The target is an integron gene cassette protein from Sphingomonadales, and the sequence used here may be just one domain of it. The binder is a helical miniprotein of 64 residues.

Target sequence: MLKKMIPIVTVSLIAAPVLAQPRYSGGNEPVTLSASETDPCSYGVIVELAPETTISVYPGASEELEAIGELAEATPVWVCETSNDEQMVGIIYATYHGEDCEVSSPVAEDTDYFGPCDSGWVMAQDVELLAG

Starting binder: QAKMKKMKALTYKELENYEWLVERYEELLKAPDKTPDTQRALKILKKLIEKFEKRMAEYAKAAQ

The two are predicted to dock like this:
């Protein structure tokens, strides 16, 4: 009486997590240009999502860091990286009108960006991509 | 004077951003195929341009 058939349940149904550990994709300066046959960055513009006149630029993908600069609404930017949690983007932006940031051509290998333009990290919600 | 918030003076950088907005807007208007992404970009740019032109008009009036 003490020994009943034990029902067996099987299963290792848990699909292996597809934890593509998102590469920590340049959450620090310098922002990195990824090698590909296409342009390494997408064109965008700073938009104000809150009633503030500027947004903060950070030296890495964390708003807990001390800001290194500010950008006004309508500033054109190149979006080159996205943080692992997708909350922030790594951008490059001109220091003067007409400056060529050298990001409109493919790069042969992953390349840290050291200039001539400025770079840093901003909240993704503050950037709108413009066609492409 | 102490009653209303003074219009912030436009910086050289802000005027450069305006010029860029207009140039980009006109480029996208001429695009032969207006994808949904292009249409969204046009709306964003138009809103920013109108906001900036309003500031410029208000500043010019206050400077007279």
């Amino acid at each position: 009486m003490l020994k009943k058939m034990i029902p067996i349940v099987t299963v290792s149904l848990i699909a292996a997590p597809v934890l593509a550990q998102p590469r920590y994709s340049g959450g620090n300066e310098p922002v990195t240009l990824s090698a590909s046959e296409t342009d390494p960055c997408s064109y965008g513009v700073i938009v104000e999502l809150a009633p503030e006149t500027t947004i903060s630029v950070y030296p890495g993908a964390s708003e807990e860091l001390e800001a290194i600069g500010e950008l006004a609404e309508a500033t054109p930017v190149w979006v080159c990286e996205t943080s692992n949690d997708e909350q922030m983007v790594g951008i490059i932006y001109a220091t003067y009108h007409g400056e060529d940031c050298e990001v409109s051509s493919p790069v042969a290998e992953d390349t840290d960006y050291f200039g001539p333009c400025d770079s840093g990290w901003v909240m993704a919600q503050d950037v709108e991509l413009l066609a492409g | 004077q102490a009653k209303m918030k003074k219009m912030k003076a436009l910086t050289y950088k802000e005027l450069e951003n305006y010029e860029w907005l207009v140039e980009r807007y006109e480029e996208l208007l001429k695009a032969p195929d207006k994808t949904p992404d292009t249409q969204r970009a046009l709306k964003i740019l138009k809103k920013l341009i109108e906001k900036f032109e309003k500031r410029m008009a208000e500043y010019a009036k206050a400077a007279q």

The site on the target combines strand residues, including Y43, V45, A74, T75, P76 and E128, with loop residues such as E52, A72, E73, H97 and L130. It offers both nonpolar patches and acidic side chains. All structures and effects on binding described here are computed, and none has been tested by experiment.

At the start, the binder's first helix sets W20 against the target's Y43, V45, P76 and L130, with N17 and L21 beside the target's A74. The second helix contributes the nonpolar A41, I44, L45 and L48, flanked by the basic R40 and K51. Every swap below is in the binder, and each variant is compared with its parent, the highest-ranking design up to that point.

What happens when K51->Y is made in the second helix?

The variant ranks worse. In the parent, K51 lies against the target's E73 and forms a salt bridge with it. Tyrosine can make hydrogen bonds but has no positive charge, so losing that pairing is a likely cause. The variant cannot be placed reliably on the target, and the starting design remains the parent.

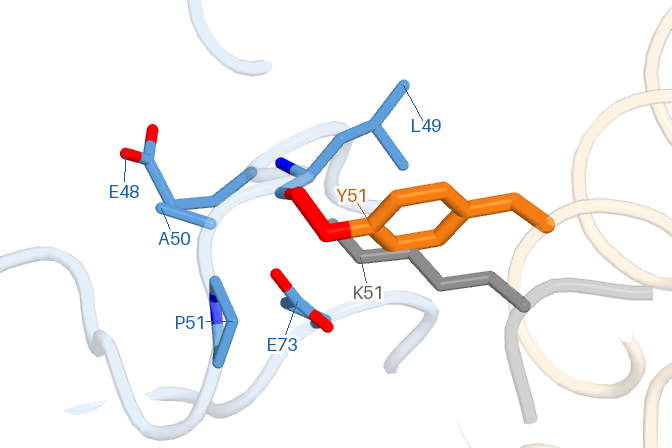
K51->Y near the target's L49 and E73, with the old side chain in gray, the new one in orange and target residues in blue. Throughout, dashed lines are the polar contacts of just the one model drawn; the text counts only contacts that most of the models share.

How does the binder fare with L21->F and L48->V, one in each helix?

The modelled interaction gets much weaker, and the pair is dropped. L21 rests on the target's A74, while L48 covers the target's V45, V47, E73 and A74. Both swaps stay hydrophobic but change shape: phenylalanine may crowd the surface, and the shorter valine may fall short of it. With no dependable pose for the variant, neither can be singled out.

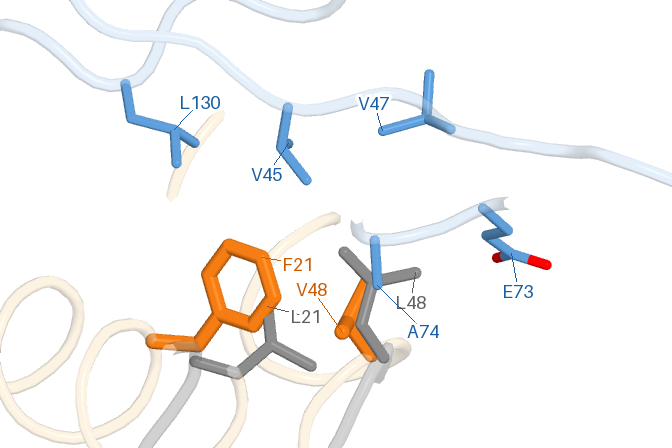
L21->F and L48->V, shown with the target's V45, V47, E73 and A74.

What about N17->Y in the first helix with I44->W in the second?

This pair is predicted to be severely damaging and is not kept. The parent's N17 sits against the target's A74 and T75 and hydrogen-bonds to T75, and I44 lies on the target's E128 and L130. Large aromatic rings may not fit where these compact side chains do, although the variant's placement is too uncertain to show a clash.

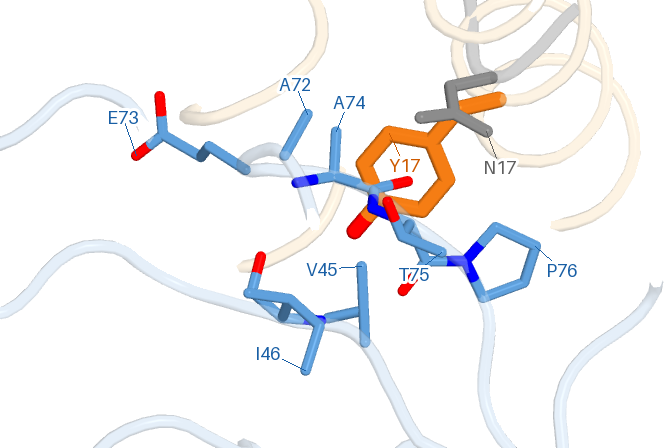
N17->Y beside the target's A74 and T75, with the variant laid onto the parent's pose.

Where do R40->E and L48->A, both in the second helix, leave the design?

It ranks far below the parent, which stays. R40 forms a salt bridge with the target's E128, so a glutamate would replace attraction with like charges. Alanine at 48 removes most of the side chain that covers the target's V45 and V47. Either change could account for the result, and no clear binding arrangement emerges.

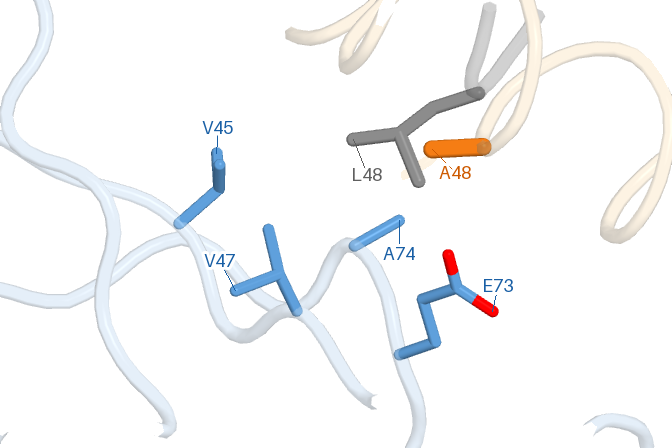
L48->A, shown with the target's V45, V47, E73 and A74.

What does L21->F do when paired with L28->I?

Predicted binding is much weaker, so the parent is unchanged. L28, farther along the first helix, only grazes the target's A131, and isoleucine is a close chemical relative. Suspicion therefore falls on the phenylalanine, which brings more bulk next to the target's A74. That remains an inference, since L21->F is not tested alone and the variant has no trustworthy pose.

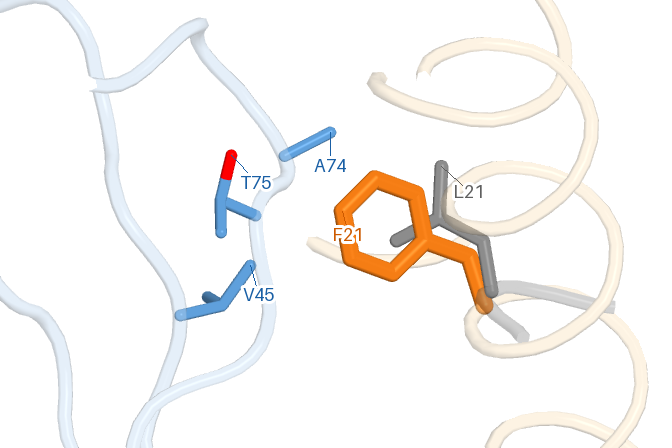
L21->F near the target's V45, A74 and T75, with the variant laid onto the parent's pose.

How do I44->A and K51->H in the second helix compare with the parent?

Together they rank worse and are set aside. Alanine offers less surface to the target's E128 and L130 than isoleucine does. Histidine is shorter than lysine and mostly uncharged at neutral pH, making it a doubtful partner for the target's E73. These are plausible costs, but the variant's position on the target is unresolved.

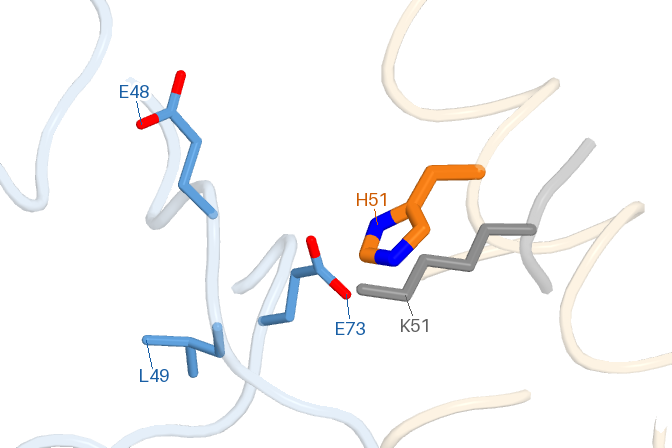
K51->H, shown with the target's E48, L49 and E73.

What comes of K6->S, in the loop near the binder's N-terminus?

The modelled interaction gets stronger, and this variant becomes the parent. K6 has no lasting contact with the target, and the small, polar serine merely brushes the target's E52. Elsewhere, the binder's N17 gains a hydrogen bond to the backbone of the target's E73. The benefit may come from a small shift in how the binder sits, as the serine's own contact explains little.

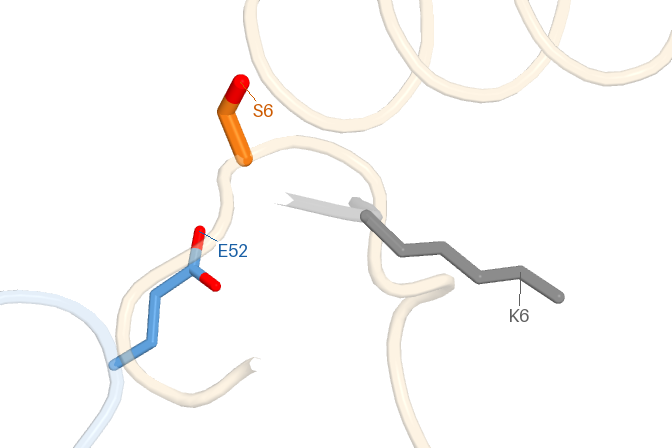
K6->S near the target's E52, with the old binder laid onto the new pose.

On this parent, what is the effect of E23->A with K51->N?

The variant ranks far worse and is discarded. E23, in the first helix, has only a glancing contact with the target's H97, whereas K51 holds the salt bridge to the target's E73. Asparagine is short and neutral, which makes it the likelier culprit, in line with the tyrosine and histidine variants. The variant gives no reliable pose in which to check this.

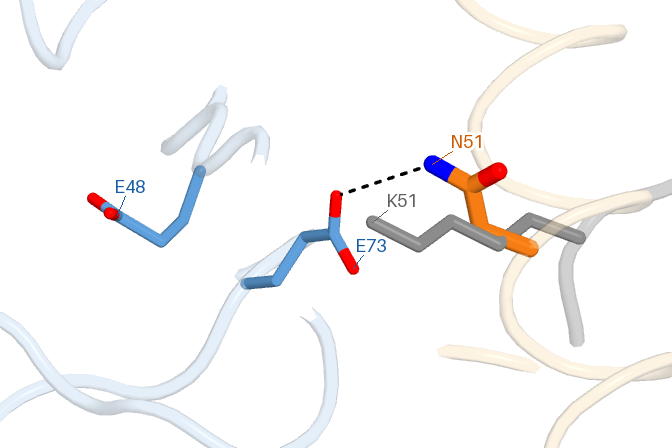
K51->N, shown with the target's E48 and E73.

What follows from L21->Q together with L48->H?

The prediction is strongly damaging, and the parent stands. Both leucines meet the target's A74, and L48 also reaches the target's V45 and E73. Polar replacements would pay a price for leaving water to lie against a largely nonpolar patch. That could explain why the binder finds no settled position, though the two swaps cannot be separated.

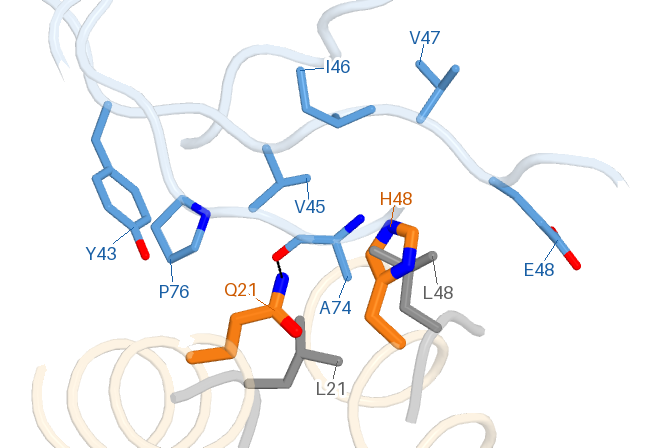
L48->H and L21->Q, shown with the target's Y43, V45, V47 and A74.

How does the first helix take E16->G and L21->A?

The pair is predicted to be advantageous, and both swaps pass into the new parent. E16, which initially hydrogen-bonds to the backbone of the target's H97, is by now only in light contact with that residue, as is the glycine replacing it. A21 gives up the leucine's contact with the target's A74. Meanwhile, the binder's L10 comes to rest on the target's E52, and the binder's Y59 hydrogen-bonds to it. Smaller side chains may let the helices settle differently, but neither swap can take the credit alone.

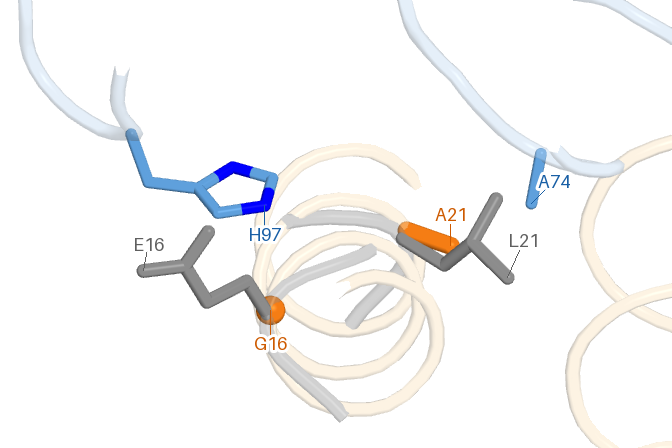
E16->G and L21->A, shown with the target's A74 and H97.

What happens with K13->E and E19->V, also in the first helix?

This variant ranks better and takes over as parent. K13 only skims the target's H97, but E13 lies against the target's A72 and hydrogen-bonds to its backbone, where a carboxylate can accept a bond from an amide NH. Position 19 makes no consistent contact before or after. The binder's K8 also gains a salt bridge with the target's E52, and the binder's F52 meets the target's A74, while L10 loses its contact. E13 is the more visible contributor, though V19 may help indirectly.

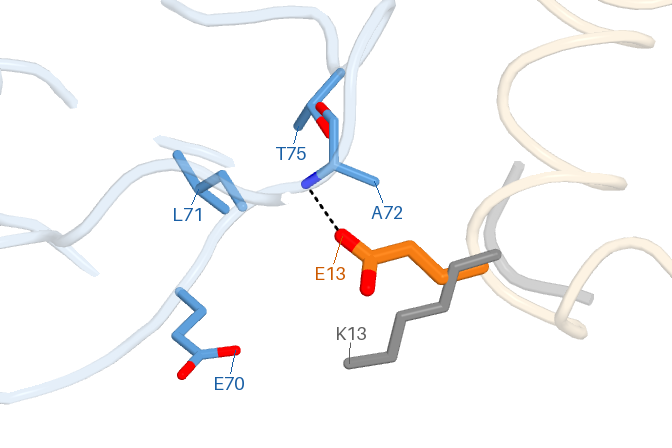
K13->E, shown with the target's E70, L71, A72 and T75.

What does L48->K do by itself?

The modelled interaction gets far weaker, so leucine stays. L48 covers the target's V45, E73 and A74. With lysine, the binder adopts a different pose, in which K48 touches the target's I68, hydrogen-bonds to its Y93 and forms a salt bridge with its D118. A charge probably suits the original nonpolar patch poorly, and the new polar contacts do not make up for leaving it.

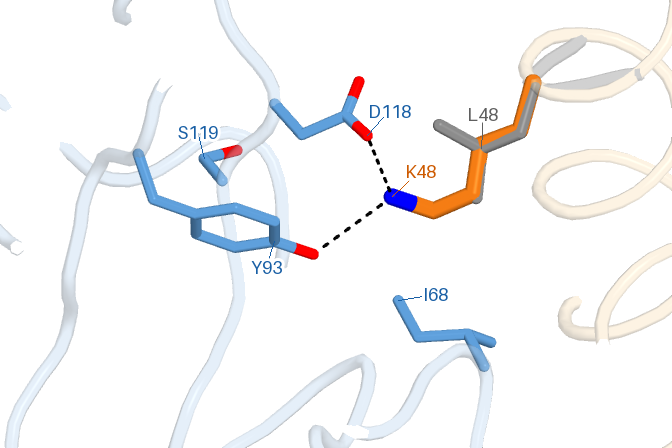
L48->K with the target's I68, Y93 and D118, the old binder laid onto the new pose.

How does the design respond to Y12->E in the first helix and A41->D in the second?

The pair is predicted to be tolerated, ranking about level with the parent, which is retained. Position 12 stays clear of the target either way. D41 keeps the alanine's contact with the target's L130, adds one with its A131, and hydrogen-bonds to the backbone of its A131 and G132. The binder's D37 also reaches the target's A131. However, the binder's K8 and Y59 lose their bonds to the target's E52, and its R24 leaves the target's Y43, so gains and losses may cancel.

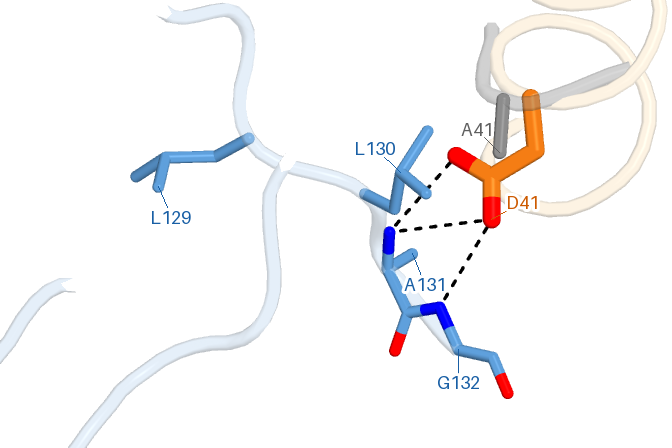
A41->D, shown with the target's L130, A131 and G132.

What changes with E13->Q alone?

The variant ranks worse, and glutamate is kept. Glutamine is similar in size but neutral. It preserves the hydrogen bond to the backbone of the target's A72, yet no longer nestles against that residue. The binder also loses the contacts of K8, I44 and F52 with the target's E52, L130 and A74, respectively, while its V19 gains one with the target's H97. The carboxylate seems to help seat the binder in a way that the hydrogen bond alone does not.

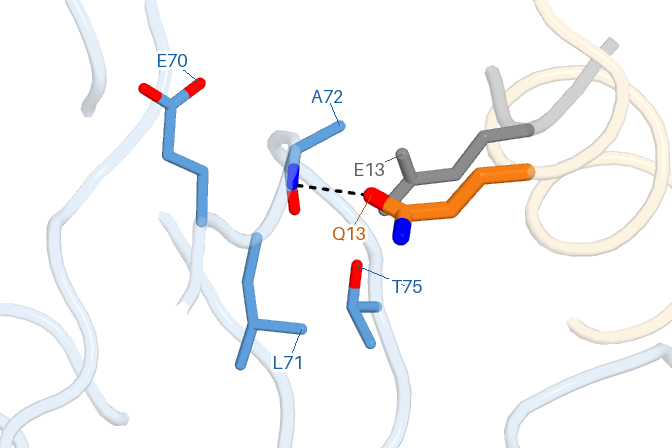
E13->Q, shown with the target's E70, L71, A72 and T75.

And E27->R, late in the first helix?

Predicted binding gets weaker, so the swap is not adopted. Neither side chain engages the target, but the binder's K8 and Y59 lose their bonds to the target's E52. Reversing the charge may act indirectly. The contacts do not fully explain the outcome, because the same bonds vanish in the Y12->E and A41->D variant without a drop in rank.

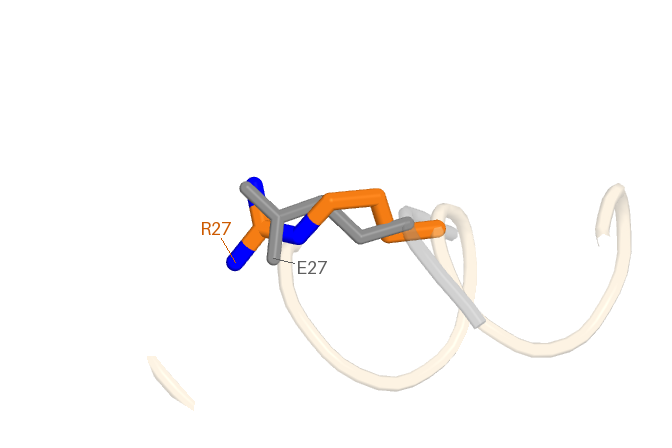
E27->R, with no target residue close enough to be drawn.

What is the result of K51->T with R55->K in the second helix?

The pair ranks far worse, leaving the parent in place. Here K51 hydrogen-bonds to the backbone of the target's L49 as well as pairing with its E73, and R55 lies against the target's E52. Threonine lacks both lysine's reach and its charge, whereas R55->K preserves the charge. The loss of K51 is the more probable cause, but the swaps are tested together and the variant's pose is uncertain.

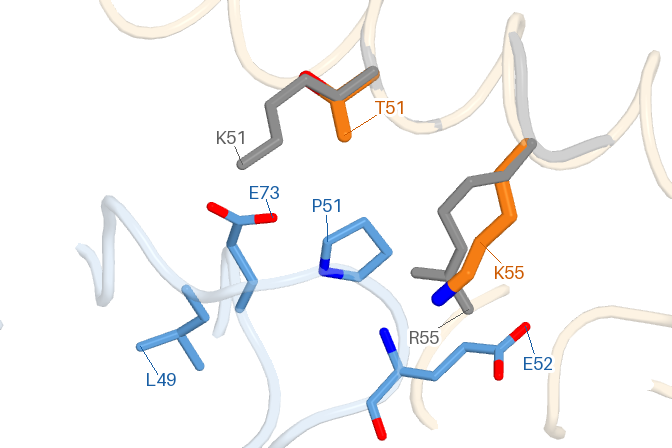
K51->T and R55->K near the target's L49, E52 and E73, with the variant laid onto the parent's pose.

The best design overall carries K6->S, K13->E, E16->G, E19->V and L21->A. It ranks far better than the start, and its interface is predicted with confidence.

Final binder: QAKMKSMKALTYEELGNYVWAVERYEELLKAPDKTPDTQRALKILKKLIEKFEKRMAEYAKAAQ

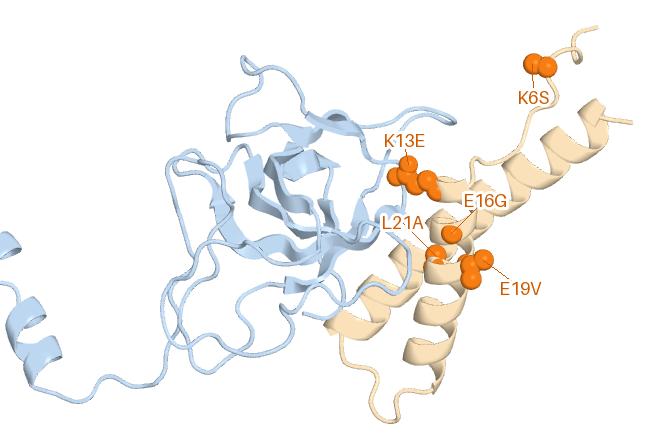
The final complex, with the target in pale blue, the binder in pale orange and the side chains that differ from the start as orange spheres.

So what does this target want from a binder? The predictions favor a hydrophobic center, with the binder's L48 over the target's V45 and A74, and I44 against the target's L130. The binder's W20, L45 and F52 add to this surface, with W20 also hydrogen-bonding to the target's Y43, although these positions are never varied.

Around that center, the predictions favor long, basic side chains facing the target's acids: K51 at E73 above all, and, on less direct evidence, R40 at E128 and K8 at E52. They also favor glutamate at binder position 13 against the target's A72 backbone, and a compact, polar N17 beside the target's T75. Small residues at binder positions 6, 16 and 21 suit the modelled fit, the last two judged only as a pair.

The clearest things to avoid, by these predictions, are a positive charge at binder position 48 and the loss of lysine at 51. Paired swaps also caution against shrinking L48 or making it polar, placing an acid at 40, and putting bulky aromatics at 17, 21 or 44.